Variants of a minibinder against a Frigoribacterium DUF3515 family protein

The target was a DUF3515 family protein from Frigoribacterium.

Target sequence: MVPAADANSVECAQVTVHLPDSIGETETRRETDAQATGAWGEPTTVLLRCGATEPGPTDLPCYTIQGVDWIVDSPENDPQSAILTTYGRSPAVEVIFSTTKLTGANVMEDLADAVGYLPTNGRACTSTEDLP

Starting binder sequence: QYKLKFKKISKKTFNKILRQFRILMNEEEIVKIIEKYKKKLKGDSEANELLNEIYFELKRLIEKKAKKNSKYKIYLKLFKQYIKRYRKQ

The two are predicted to dock like this:
């Protein structure tokens, strides 16, 4: 796993020490050989790196869970995975996960506490009105 | 039941919406509903009506599950948050 540009930051150290032991109750954390990274599952089903650059303005979906905003990307060349990037925080966390083993809702929920250590930068997902 | 007013969407957009639902909530019963609607879609003209139908069918299923297990409340929140981008004002 290749570390992100700002992986050496104090903010990413806080994220790393608070990463959960498991995601989705089934995917157990493994050791990694790169700073400010995380990996879960055997074979790997979730990869995380801290220190990434937040995406600029985008039409990609933006979600809020436990006060953490995420942009979700689903690249067409890998239909069984999805990429989550924190939005409104600098540095950003980027997560790649298997959509066949996990749900995006659970991944975002399980990572919210750790990622919440990243400072906010004033940007946010647009506010949402409840549907009936 | 309510009928929501959505912006006009294409077949391509409808399939993008279904893929997002699958990413968020890839569970057997939910995927079964998603696949049912993917098969119903023939072209652009049905997309908005089918979007309304799947929205309420998924909402009913998720609400039922959330009564038994509060973990499903997050599915309801995210699913509603996503579909809102396609609403007419």

Every structure and binding outcome described here was predicted by computation, not measured.

The first variant, Q20M, replaced a glutamine in the binder's first helix that lay against target Pro61 and hydrogen-bonded to target Tyr63. Predicted affinity fell sharply relative to the parent, the best design so far. Met20 contacted target Val72 instead, and several hydrogen bonds elsewhere disappeared. Losing the amide that paired with the tyrosine probably contributed.

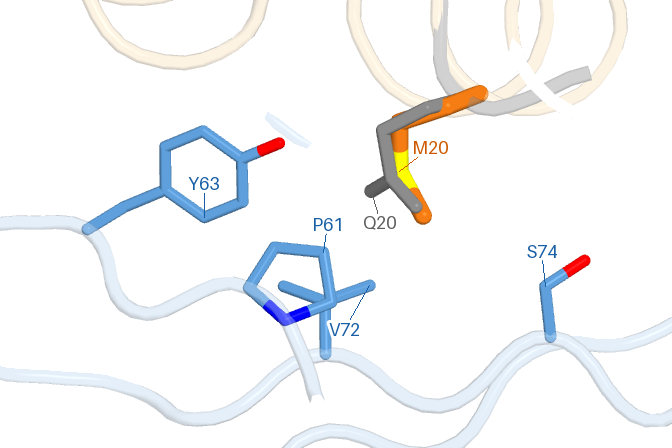
Q20M near target Pro61, Tyr63, Val72 and Ser74, with the old side chain gray, the new one orange and target residues blue. Only one of the repeated predictions is pictured each time, with dashes for its possible hydrogen bonds; the text follows the consensus of the predictions, so the two can differ.

Y75D/L78R/K84D altered the fourth helix, where Tyr75 touched target Thr103 and Ala105, Leu78 sat against target Tyr63, Ile65 and Ala105, and Lys84 bonded to the target backbone at Thr128 and Glu129. Predicted affinity decreased greatly, and no reliable binding pose emerged. Placing charges on a largely nonpolar patch was a plausible cause, although the swaps were not separated.

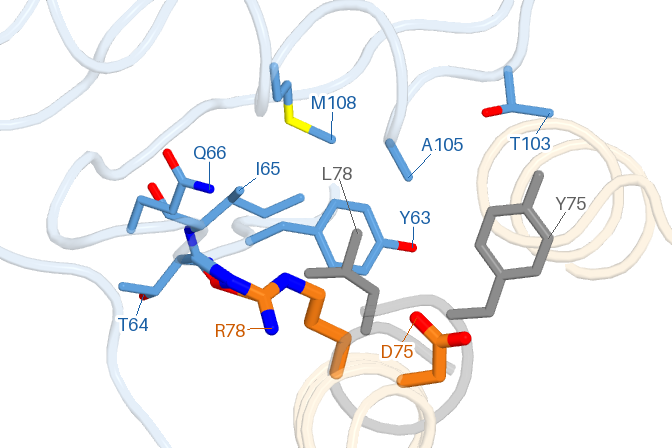
L78R and Y75D near target Tyr63, Ile65, Thr103 and Ala105.

I74V shortened a fourth-helix side chain that rested on target Ile65. Predicted affinity was essentially unchanged, so the parent stayed. Val74 only grazed target Ile65, Ala105 and Glu109, suggesting that the missing methyl group had contributed little.

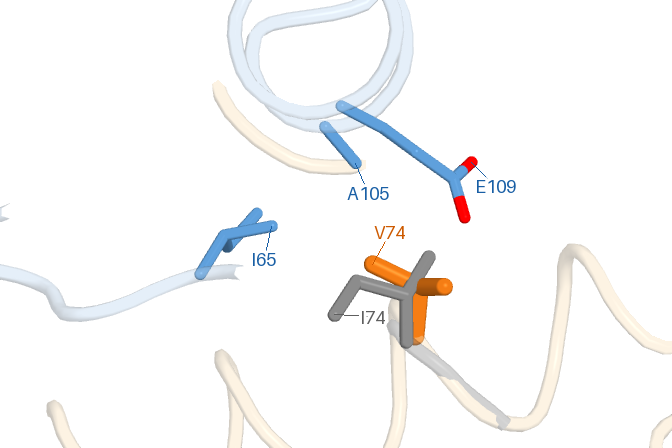
I74V beside target Ile65, Ala105 and Glu109.

E28K reversed a charge in the second helix, at a position without stable target contact. The swap left predicted affinity about level. Lys28 also made no lasting contact, which probably explained the indifference to charge.

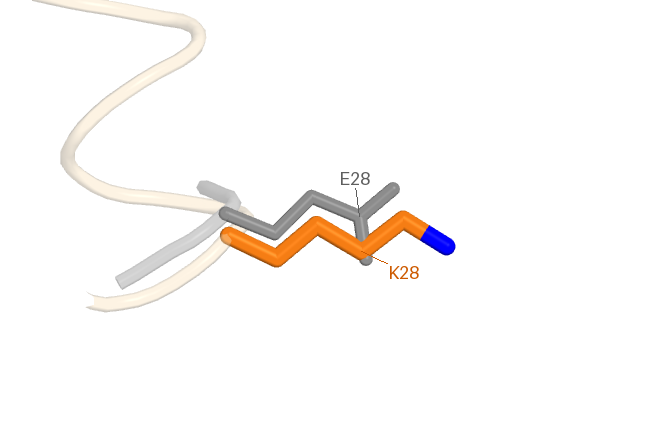
E28K, with no target residue close enough to draw.

L24M/K59A/K80L changed three contacts. Leu24, in the first helix, lay on target Tyr63 and shared a backbone hydrogen bond with target Ala105. Lys59, in the third, touched target Pro132, and Lys80, in the fourth, lay along target Leu131 and bonded to its backbone. Predicted affinity decreased. Met24 kept the leucine's contacts and added target Gly104 and Met108, but Ala59 and Leu80 disengaged. A looser hold on the target's C-terminal end may have been responsible.

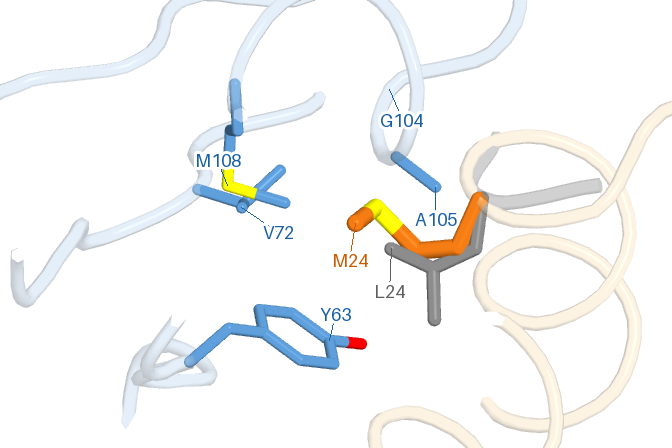
L24M among target Tyr63, Gly104, Ala105 and Met108.

L4M/E27F/L78H combined swaps at loop residue Leu4, which touched target Pro132, loop residue Glu27, which brushed target Thr103, and Leu78, which covered target Tyr63, Ile65 and Ala105. A large decrease in predicted affinity followed, with no dependable pose. A polar histidine ring may have fitted the leucine's site poorly, but the other swaps could not be excluded.

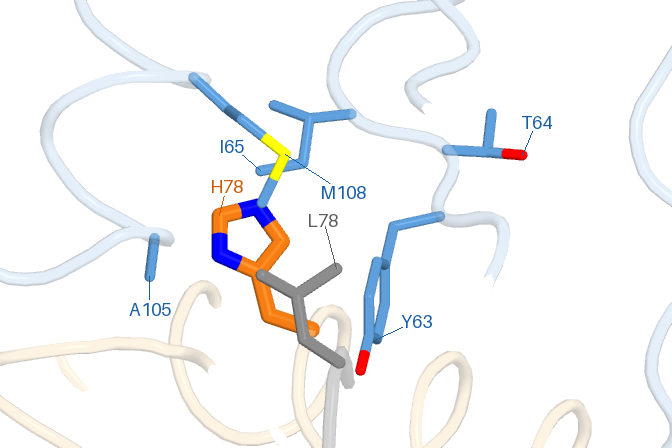
L78H laid onto the parent's pose, near target Tyr63, Ile65 and Ala105.

Y55L/Y82W/R87N involved third-helix Tyr55, which touched target Leu131 and bonded to the backbone of target Pro132, fourth-helix Tyr82, which lay on target Pro61 and Tyr63, and loop residue Arg87, also against target Leu131. Predicted affinity barely moved, and the parent was retained. Trp82 still contacted target Tyr63, while Leu55 and Asn87 came away from the target. Their former contacts were perhaps dispensable, or offset by new ones such as binder Leu78 against target Met108.

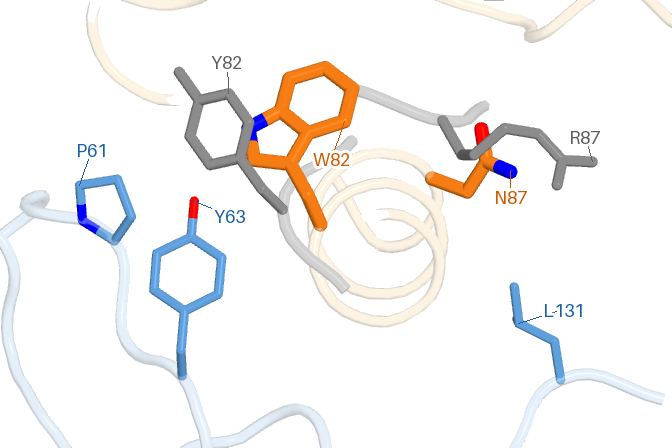
Y82W and R87N with target Pro61, Tyr63 and Leu131.

L78I substituted an isomer for the leucine facing target Tyr63, Ile65 and Ala105. This lowered predicted affinity. Ile78 touched the same residues, so its partners alone did not explain the result. Branching close to the backbone may have altered the fit or made the helix less favorable.

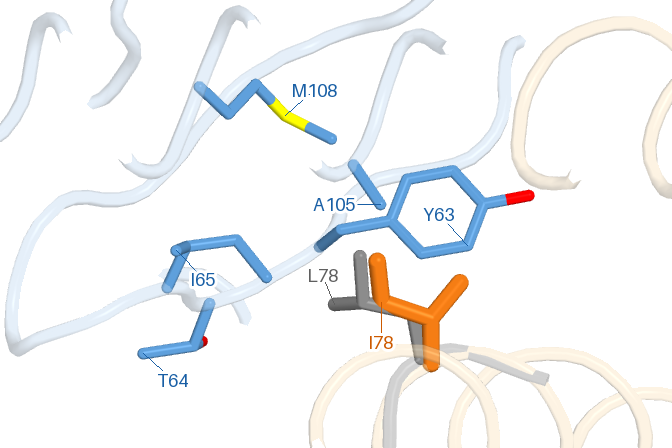
L78I against target Tyr63, Ile65 and Ala105.

K5N/I74V/Y82E changed Lys5, a loop residue without stable target contact, Ile74, which touched target Ile65, and Tyr82, which lay on target Pro61 and Tyr63. Predicted affinity increased, and this variant became the parent. Glu82 hydrogen-bonded to target Tyr63, Val74 settled on target Ala105, and binder Arg85 now reached target Pro61. Because I74V alone had been neutral and Asn5 made no steady contact, the new hydrogen bond was an attractive explanation, though Y82E was not tested alone.

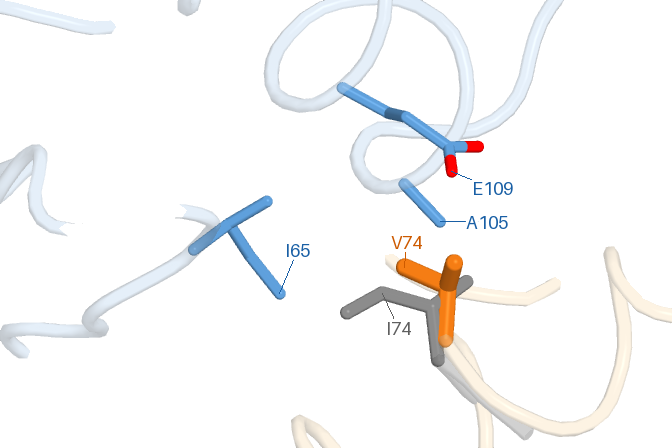
I74V near target Ile65, Ala105 and Glu109.

Q81D replaced a fourth-helix glutamine that lay on target Tyr63 and bonded to the backbone of target Thr64. Predicted affinity declined. Asp81 kept both contacts, leaving the cause unclear. A negative charge may have been unwelcome near the target's acidic C-terminal loop.

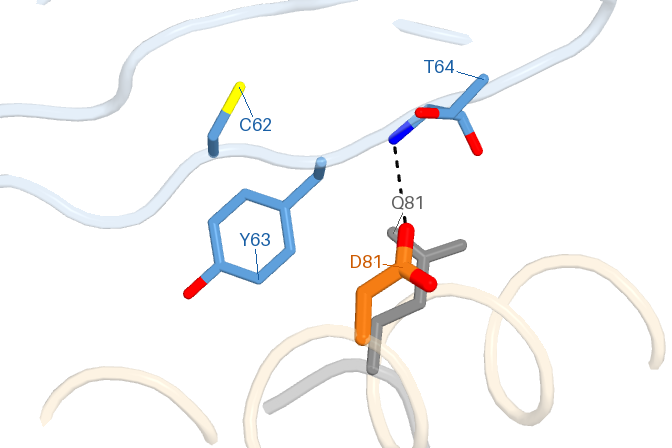
Q81D beside target Cys62, Tyr63 and Thr64.

L24N put a small polar residue in place of the leucine that touched target Tyr63 and paired its backbone with target Ala105. The decrease in predicted affinity was large, and the binder could not be placed with confidence. Asparagine probably could not supply the nonpolar packing that the leucine had provided.

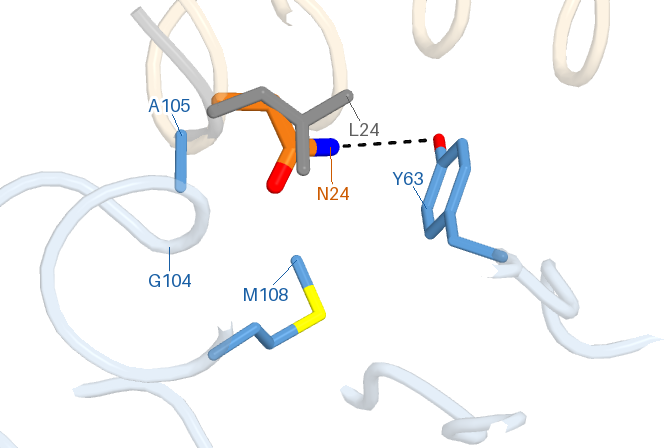
L24N near target Tyr63, Gly104, Ala105 and Met108.

R85F exchanged a fourth-helix arginine resting on target Pro61 for an aromatic residue. Predicted affinity dropped steeply. Phe85 touched target Asp59, Leu60 and Pro61, but binder Gln20, Val74 and Tyr75 each lost a contact. The ring may have disturbed the wider fit, and it removed a positive charge near target Asp59.

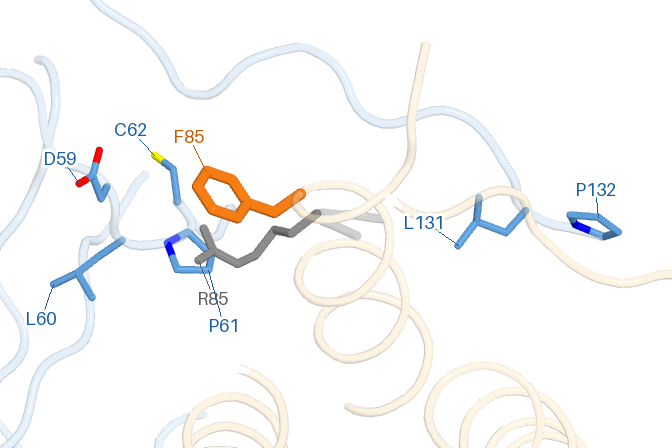
R85F next to target Asp59, Leu60 and Pro61.

K84S shortened a fourth-helix lysine that had no stable target contact in the current parent. Predicted affinity rose, and the swap was carried forward. Ser84 lay against target Thr128 and hydrogen-bonded to its backbone, while binder Lys77 gained a salt bridge to target Glu129. The small hydroxyl side chain probably allowed this target loop to sit closer.

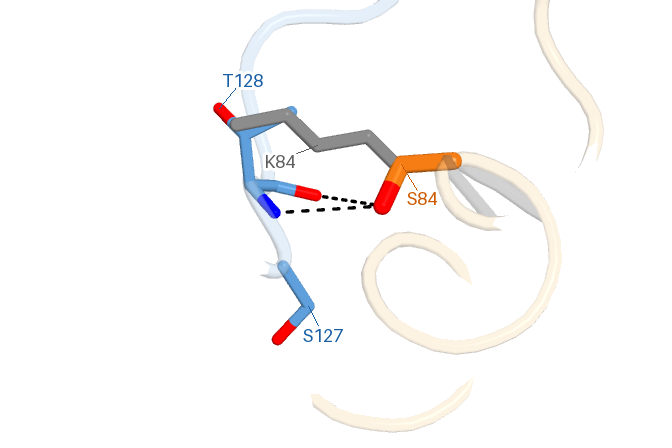
K84S with target Ser127 and Thr128.

K71M/K80I/E82D altered the same helix. Lys71 skimmed target Asn106, Lys80 touched target Glu129 and Leu131 and bonded to the latter's backbone, and Glu82 hydrogen-bonded to target Tyr63. The variant showed a large decrease in predicted affinity. None of the new residues held a steady contact, the pose shifted, and binder Arg19 and Gln20 lost hydrogen bonds. Isoleucine lacked the lysine's amine and aspartate may have been too short to reach the tyrosine, but their shares of the loss were unresolved.

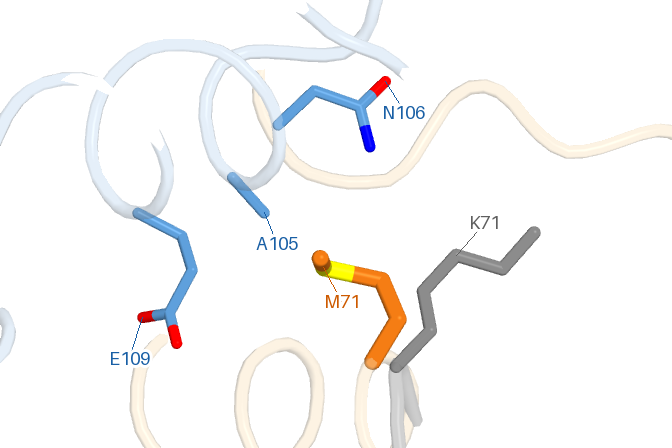
K71M near target Ala105, Asn106 and Glu109.

L24Y/K80Q/Q81W replaced Leu24, against target Tyr63, Lys80, against target Glu129 and Leu131, and Gln81, which by now bonded to target Thr64, Ser127 and Glu129. Predicted affinity was much lower, and no trustworthy pose was found. The larger rings may have crowded the interface, and tryptophan was unlikely to reproduce the glutamine's hydrogen bonds, though no single swap could be blamed.

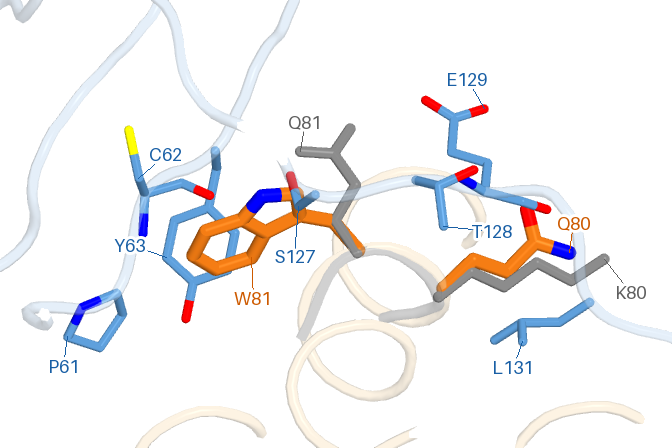
Q81W and K80Q laid onto the parent's pose, near target Tyr63, Ser127, Glu129 and Leu131.

L41I changed a binder loop residue with no lasting target contact. Predicted affinity held steady, and the parent was kept. Ile41 likewise stayed clear of the target, so the conservative swap presumably had little to disturb.

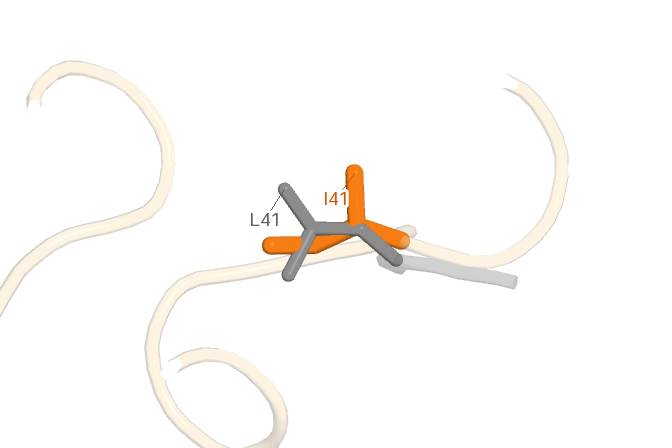
L41I, with no target residue near enough to be shown.

L24F introduced a phenyl ring where the leucine touched target Tyr63 and shared a backbone bond with target Ala105. Predicted affinity decreased sharply. Phe24 contacted target Tyr63 and Met108, but the backbone bond vanished, as did contacts of binder Arg19 with target Ser74 and binder Ile23 with target Thr99. Given the asparagine result, the site appeared to require a particular size and shape as well as hydrophobicity.

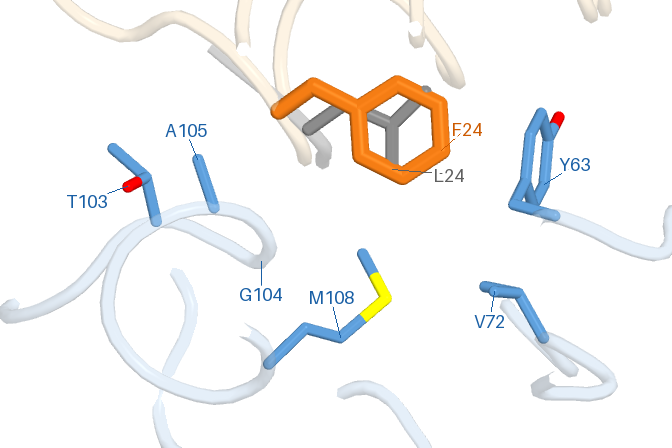
L24F among target Tyr63, Gly104, Ala105 and Met108.

The best design overall carried K5N/I74V/Y82E/K84S. Its predicted affinity was far above that of the starting binder, and its interface was modelled with confidence.

Final binder sequence: QYKLNFKKISKKTFNKILRQFRILMNEEEIVKIIEKYKKKLKGDSEANELLNEIYFELKRLIEKKAKKNSKYKVYLKLFKQEISRYRKQ

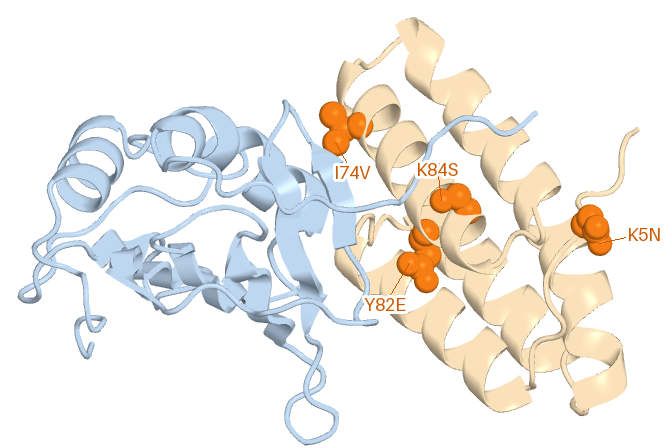
The final complex, with the target pale blue, the binder pale orange and side chains that differ from the start as orange spheres.

The predictions favored an interface centered on target Tyr63, with leucines at binder positions 24 and 78 covering it and the backbones of binder Ile23 and Leu24 paired with target Gly104 and Ala105. Around this core they favored polar side chains of suitable reach: binder Gln20 and Glu82 bonding to the tyrosine, Gln81 linking target Thr64 to the C-terminal loop, and Arg85 beside target Asp59 and Pro61. Along that loop, the best design used a small serine at binder position 84 and lysines at 77 and 80, although position 80 was only ever changed in combination.

The predictions disfavored asparagine or an aromatic ring at binder position 24, isoleucine at 78, methionine at 20, aspartate at 81 and phenylalanine at 85. Variants with a charged or polar residue at 78 also fared badly, alongside other swaps. Binder positions 28, 41, 55, 74 and 87 tolerated the changes tried. Additional nonpolar contacts did not reliably raise predicted affinity, whereas both improvements came with new polar ones.